# Mutating a minibinder against a Clp ATPase C-terminal domain-containing protein

Our target was a bacterial Clp ATPase C-terminal domain-containing protein.

Target sequence: MNDKLIKQFEKFFEIENVNLRLTDSALLAIAKQALKRKSGARGLRAILEKCLLDIMYEIPSIENVKECVIGEDVVLNNEDPILLYEQTKQQA

Starting minibinder: NDMEMLLHMIRSAMRSIQRRIARLKKEGSKEARREVRRLKKLYRELRKAHRQLAKMFEEEEEDDQ

Folding the sequences together gives this model.
């Protein structure tokens, strides 16, 4: 049951036509936090929920988002993800 | 499961970093050399984390048995 969480995140972004991307340094930060928590897979789930739930809540109401970039600051400092929007070509 | 997905993502990032390093080495500029140094450090840290997570995942499975 709980092992479906990552698939639910992936499906959510797919449905919203938003590309979810973690930077390499964010991925490292996530890995380090998972090691520190000593919870393995359960710790990974908690880290991902903390990083993603707020933005997932907001994505449906934000127009023209193309990509959501999770940097290490999101993981380490709870900062907001970087949102990349559709190019001016589509707006023009 | 989630841990296997994380390990896969780390390996994929490491391969991508290697390709970026190879491209940057062909450029040879000062900026390229600085970026190669940064990427090599990131690669090493990702490899270390991967090894530690893989070991933790193996230990977790044994405890559940």
């Amino acid at each position: 049951m709980n092992d479906k969480l990552i698939k639910q995140f992936e499906k959510f972004f797919e449905i919203e036509n938003v590309n979810l991307r973690l930077t390499d340094s964010a991925l490292l930060a996530i890995a380090k936090q998972a090691l520190k928590r000593k919870s393995g897979a359960r710790g990974l789930r908690a880290i991902l929920e903390k990083c993603l739930l707020d933005i997932m809540y907001e994505i449906p109401s934000i127009e023209n988002v193309k990509e959501c970039v999770i940097g290490e600051d999101v993981v380490l400092n709870n900062e907001d993800p970087i949102l990349l929007y559709e190019q001016t070509k589509q707006q023009a | 499961n989630d841990m296997e997905m994380l390990l896969h993502m780390i390996r994929s990032a490491m391969r991508s970093i290697q390709r970026r390093i190879a491209r940057l080495k062909k450029e040879g500029s000062k900026e390229a050399r600085r970026e190669v140094r940064r990427l090599k450090k990131l690669y090493r840290e990702l490899r270390k984390a991967h090894r530690q997570l893989a070991k933790m995942f193996e230990e977790e499975e044994e405890d559940d048995q």

Every structure and outcome here came from computation, so each verdict on binding was a prediction and not a measurement.

## A49T

We begin on the binder's second helix, where A49 only grazed the target's L28, A31 and L35. The verdict on A49T: essentially no change in predicted binding.

The threonine settled against target A31, K32 and L35, but the closer fit apparently added little. The starting design remained the parent sequence, the one from which the next candidate was made.

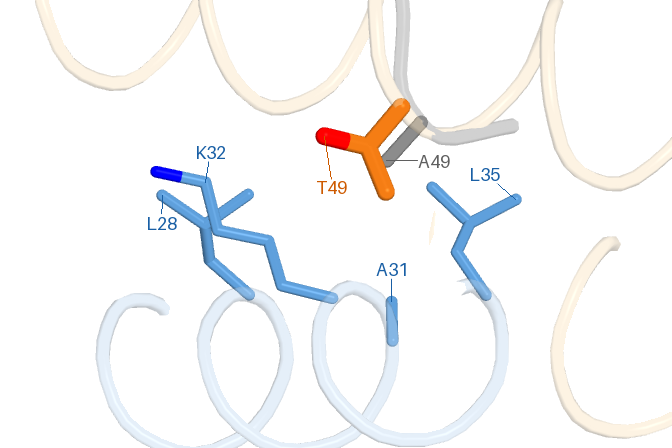
A49T beside target L28, A31, K32 and L35, with the old side chain in gray, the new one in orange and target residues in blue. Here and below, any dashes link polar atoms that lie close in one sampled model; a bond that most other predictions lack is treated as absent in the text.

## L6F

Over on the first helix, binder L6 rested on the target's I30 and L44. With L6F, predicted affinity went up, and this candidate became the parent sequence.

The ring kept those partners and also reached target L27 and A31. Meanwhile, binder M3 picked up target L44, and binder L46 picked up target L27. Phenylalanine probably filled this hydrophobic patch more completely than leucine had.

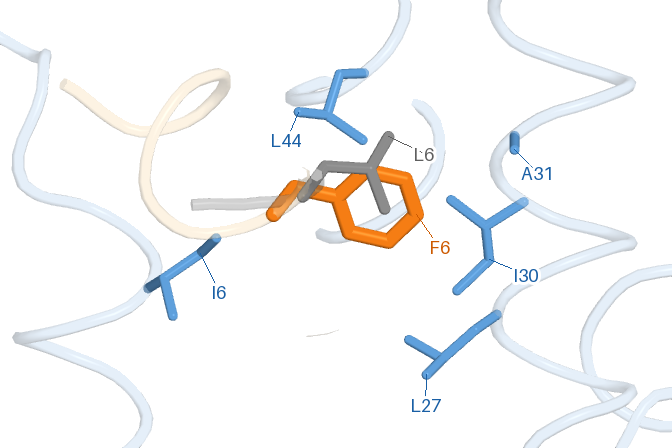
L6F among target I6, L27, I30, A31 and L44.

## D2W

At the start of the first helix, binder D2 lay against target K4, L5 and I6, hydrogen bonding to the backbone of L5 and I6. D2W left us with a weaker predicted binder and was dropped.

Tryptophan hydrogen bonded to target D3 and touched I6, A41, L44, R45 and L48. But the aspartate's backbone bonds were gone, binder M3 traded target G40 and L44 for A41, and binder M9 lost target L22. The new contacts seemingly did not repay that disturbance.

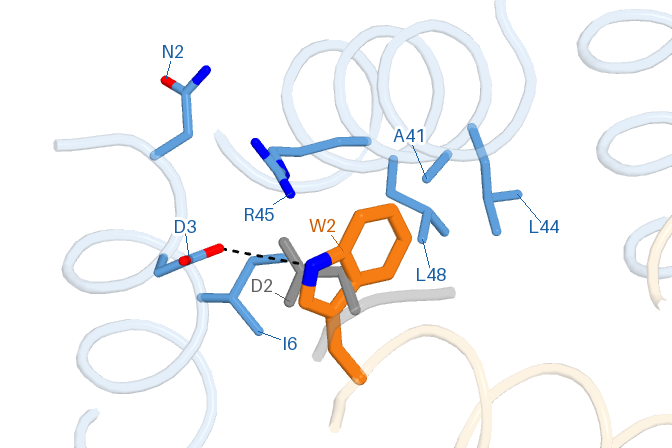
D2W with target D3, I6, A41, L44, R45 and L48.

## E60R

Late in the second helix, binder E60 touched target G40 and hydrogen bonded to the backbone of target A41. The prediction for E60R: binding much as before, so the parent sequence stood.

Arginine merely brushed the target's K38, S39 and G40, and binder M56 came away from G40. That suggested the glutamate's hold on this loop mattered little.

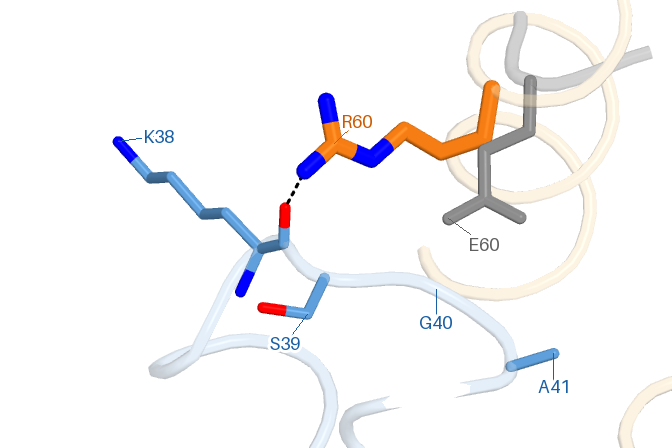
E60R near target K38, S39, G40 and A41.

## M3L, F6I and I17Y

These mutations all fell in the first helix, where M3 had touched target G40 and L44, F6 had covered target L27, I30, A31 and L44, and I17 had met target D24. Predicted affinity fell sharply, and none was kept.

The candidate could not be placed reliably on the target. Losing the aromatic ring was a plausible cause, though its effect could not be separated from the others.

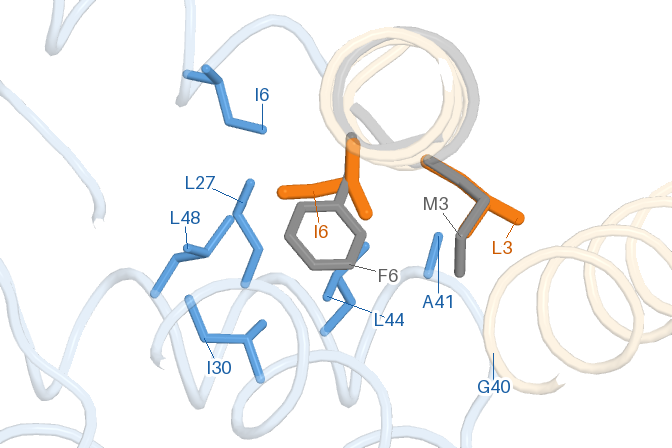
F6I and M3L with target L27, I30, G40 and L44.

## M5I

Binder M5, also in the first helix, leaned on target I6. M5I left an about equally good binder in the prediction and was not carried forward.

Isoleucine retained target I6 and added K7. Either hydrophobic shape seemed to serve here.

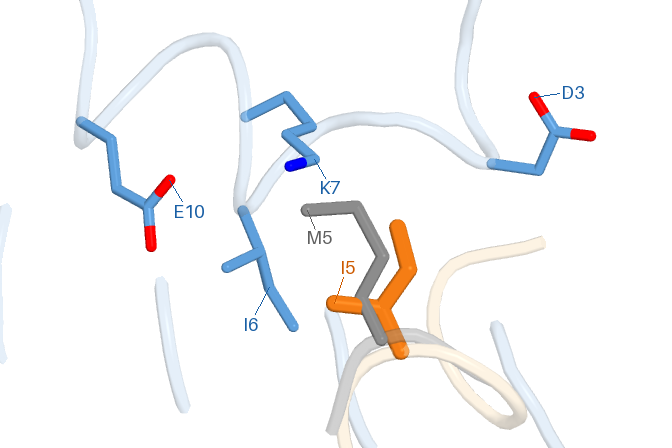
M5I beside target D3, I6, K7 and E10.

## N1S, M5E and Q52K

Here the binder's terminal N1 had no lasting partner, M5 touched target I6, and Q52, on the second helix, touched target L35. The computed result: no real change in binding, and no change of parent sequence.

S1 stayed free and K52 stayed on target L35. E5 met target K4 and I6 and hydrogen bonded to the L5 backbone, while binder D2 lost target I6 and binder M9 lost target L22. Gains and losses may have balanced.

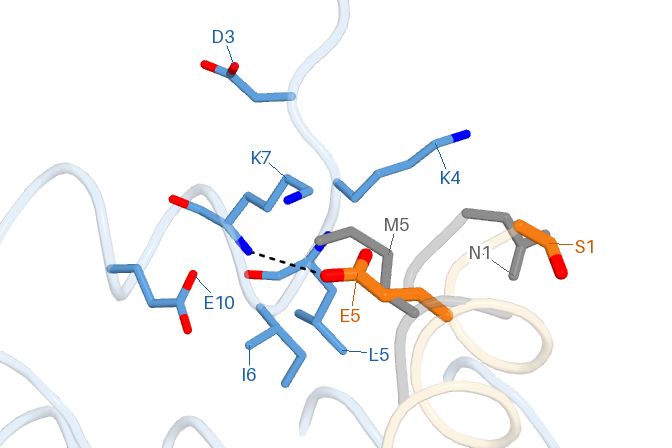
M5E and N1S with target K4, L5 and I6.

## D2N, I10T and R20A

Along the first helix, D2 had held the backbone of target L5 and I6, I10 had skimmed target A31, and R20 had formed a salt bridge with target D24. Predicted affinity went far down, and the candidate was discarded.

No dependable bound arrangement emerged. Removing charged anchors from both ends of the helix may have been responsible, but so may making position 10 more polar.

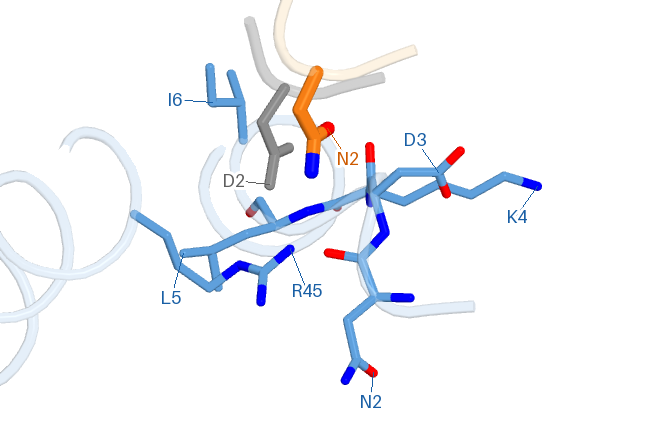
D2N, overlaid on the parent sequence's pose, near target K4, L5, I6 and R45.

## L46W

Back on the second helix, binder L46 nestled against target L27 and L28. L46W left the design a much weaker predicted binder, so leucine stayed.

Tryptophan kept both neighbors and added target D24. Farther away, though, binder D2 lost its packing against target L5, and binder M3 exchanged target G40 and L44 for A41. The bulky ring probably changed how the whole binder sat.

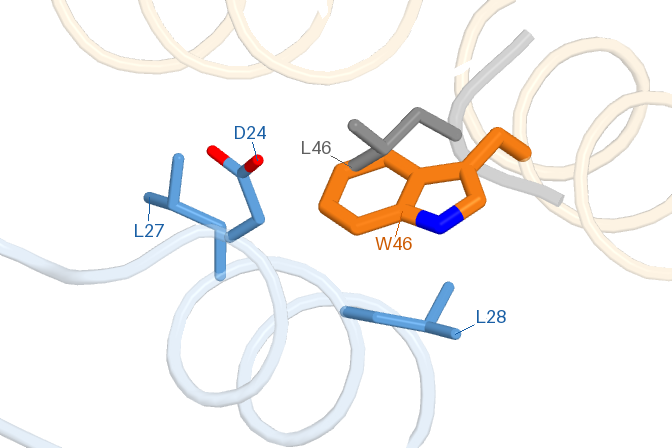
L46W against target D24, L27 and L28.

## N1K, M5K and M9F

Binder N1 had no regular contact, while in the first helix M5 touched target I6 and M9 touched target L22 and L27. The prediction for this set: a far worse binder, which was set aside.

K1 found no partner, K5 formed a salt bridge with target E10, and F9 kept only target L27. Binder D2 also lost its bonds to the target's L5 and I6 backbone. The new salt bridge apparently could not offset these losses, though no single mutation could be blamed.

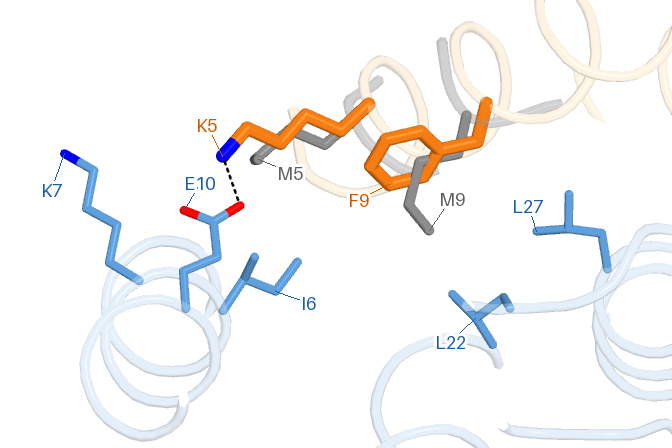
M5K and M9F with target I6, E10, L22 and L27.

## K48E

Binder K48 sat on the second helix without any persistent target contact. With K48E, predicted affinity stayed roughly flat, and the parent sequence was retained.

Glutamate did not engage the target either, which likely explained why reversing the charge mattered so little.

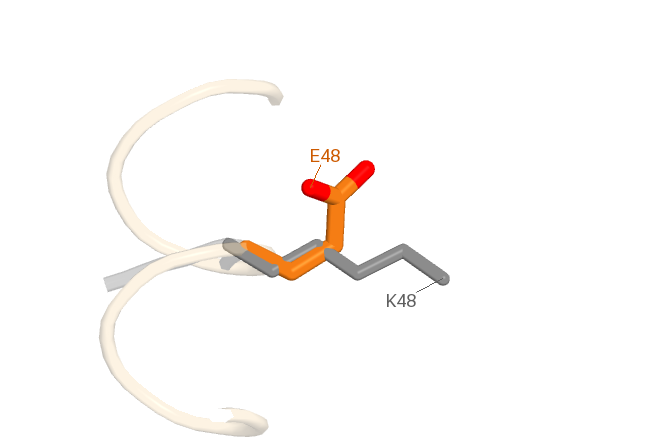
K48E, with no target residue near enough to show.

## A13I, L42K and L53K

On the first helix, A13 lightly touched target D24 and L27. On the second, L42 lay against target D24 and L28, and L53 against target A31 and L35. Together, the mutations left a far weaker predicted binder and were rejected.

There was no trustworthy pose to inspect. Burying lysine where leucine had packed would be costly, and isoleucine might have crowded position 13, but these remained guesses.

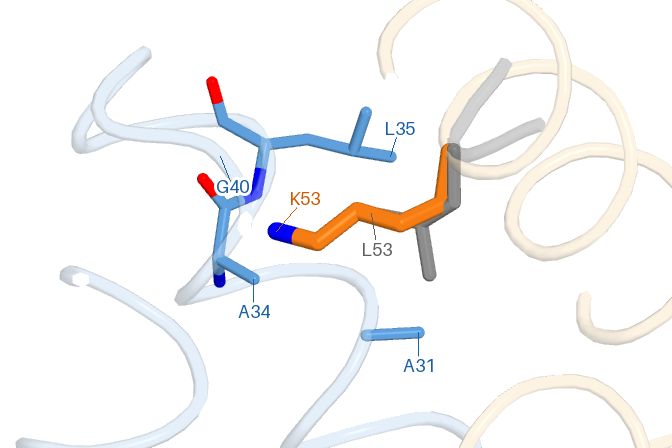
L53K, overlaid on the parent sequence's pose, near target A31, A34, L35 and G40.

## Q52K

Next, Q52K appeared alone, replacing the second-helix glutamine that rested on target L35. The verdict: no appreciable change in predicted binding, so glutamine stayed.

Lysine made the same contact, presumably because either side chain could lay its carbon stem against the leucine.

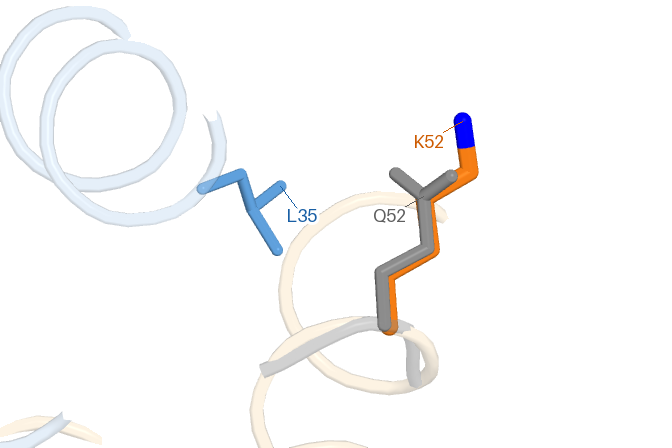
Q52K beside target L35.

## F6W, I10N and L46F

This candidate changed both helices. F6 had occupied the target's L27, I30, A31 and L44 patch, I10 had just reached target A31, and L46 had touched target L27 and L28. Predicted affinity dropped steeply, and the parent sequence was kept.

No convincing docked structure resulted. Larger rings may have overfilled the interface, in keeping with L46W, while asparagine removed hydrophobic surface nearby.

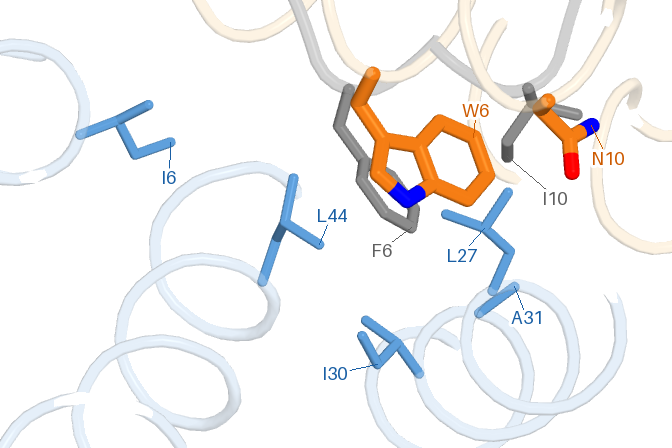
F6W and I10N with target L27, I30, A31 and L44.

## M5E, A13S and Y43H

In the first helix, M5 touched target I6 and A13 sat at the fringe of target D24 and L27. In the second, Y43 had no stable contact. These mutations left a stronger predicted binder, which became the parent sequence.

E5 still touched target I6, S13 hydrogen bonded to target D24, and H43 remained unengaged. Binder M56 lost target G40, and binder E60 lost its bond to target A41. A small hydroxyl meeting a carboxylate was an attractive explanation, especially since M5E had earlier appeared in a neutral set, but no candidate isolated A13S.

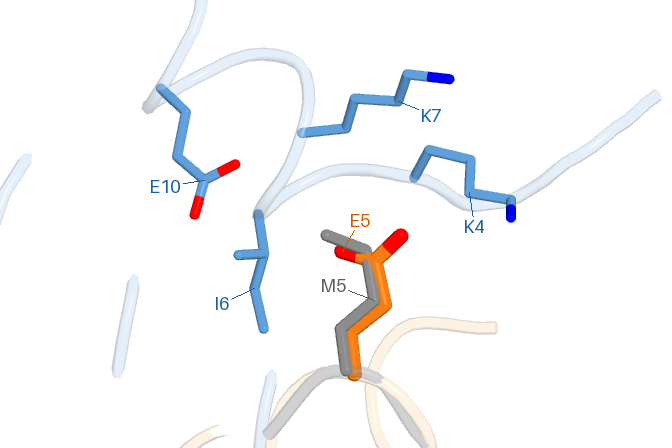
M5E near target K4, I6, K7 and E10.

## M3F, E5F and L42Y

In the new parent sequence, first-helix M3 touched target G40, A41 and L44, E5 touched target I6, and second-helix L42 touched target D24 and L28. The computed outcome: a much worse binder, and it went no further.

F3 retained target A41 and L44, F5 touched target I6 and E10, and Y42 touched target S25 and L28. Binder E45 lost its salt bridge to target K32, and binder M9 lost target I6. The combined aromatic bulk may have shifted the helices.

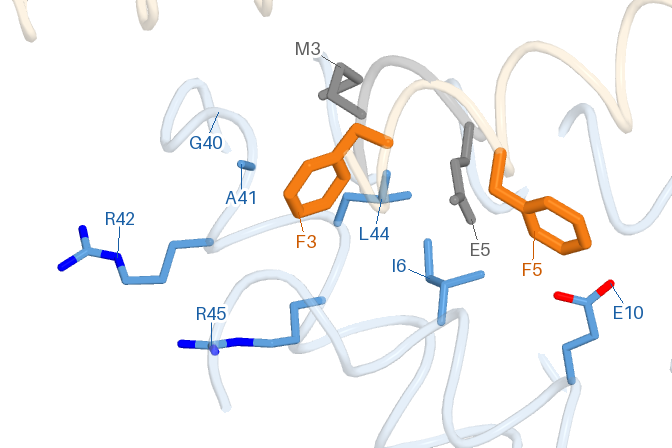
M3F and E5F with target I6, E10, G40, A41 and L44.

## F6L, M9A and M56R

On the first helix, F6 covered target L27, I30, A31 and L44, and M9 spanned target I6, L22 and L27. On the second, M56 touched target K38. Predicted affinity went down a long way, and the mutations were not retained.

L6 reached only target L44, and A9 only target L27. R56 hydrogen bonded to the backbone of target A34 and L35, while binder D2 exchanged its bonds to target L5 and I6 for a salt bridge with target R45. The added polar contacts probably could not replace the lost hydrophobic packing.

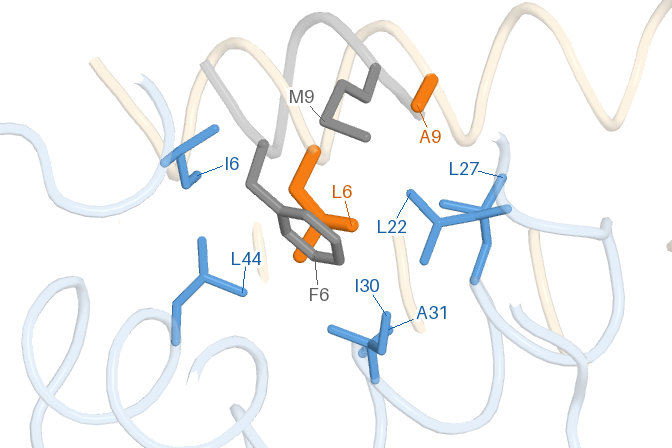
F6L and M9A among target I6, L22, L27, I30, A31 and L44.

## M5E, L6F, A13S and Y43H together

The best design overall carried L6F plus the set of M5E, A13S and Y43H. It had a confidently modelled interface and was predicted to bind far better than the start.

Final sequence: NDMEEFLHMIRSSMRSIQRRIARLKKEGSKEARREVRRLKKLHRELRKAHRQLAKMFEEEEEDDQ

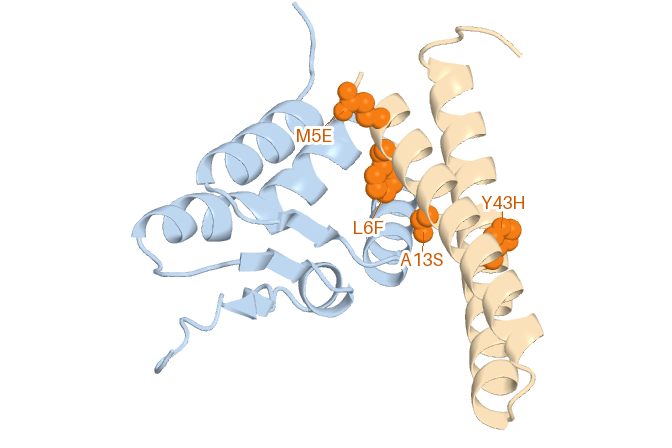
The final complex, with the target in pale blue, the binder in pale orange and the mutated side chains as orange spheres.

So what did this target want? The predictions favored a closely fitted hydrophobic center, above all phenylalanine at binder position 6 against target L27, I30, A31 and L44. Around it, the best design kept flexible methionines at 3 and 9, and leucines at 42, 46 and 53 along the target helix from D24 to L35. Apart from positions 6 and 46, these preferences rested on grouped mutations.

Around that center, the favored design used polar side chains: aspartate at 2 for the target's L5 and I6 backbone, serine at 13 and arginine at 20 for target D24, and glutamate at 45 for target K32. Binder positions 48, 52 and 60 tolerated the charge changes tried, and position 5 accepted isoleucine or glutamate.

The predictions argued against tryptophan at 2 or 46, and against combinations that shrank, charged or overfilled the hydrophobic face. Extra contacts at one position were no assurance of better predicted binding when the rest of the interface shifted to accommodate them.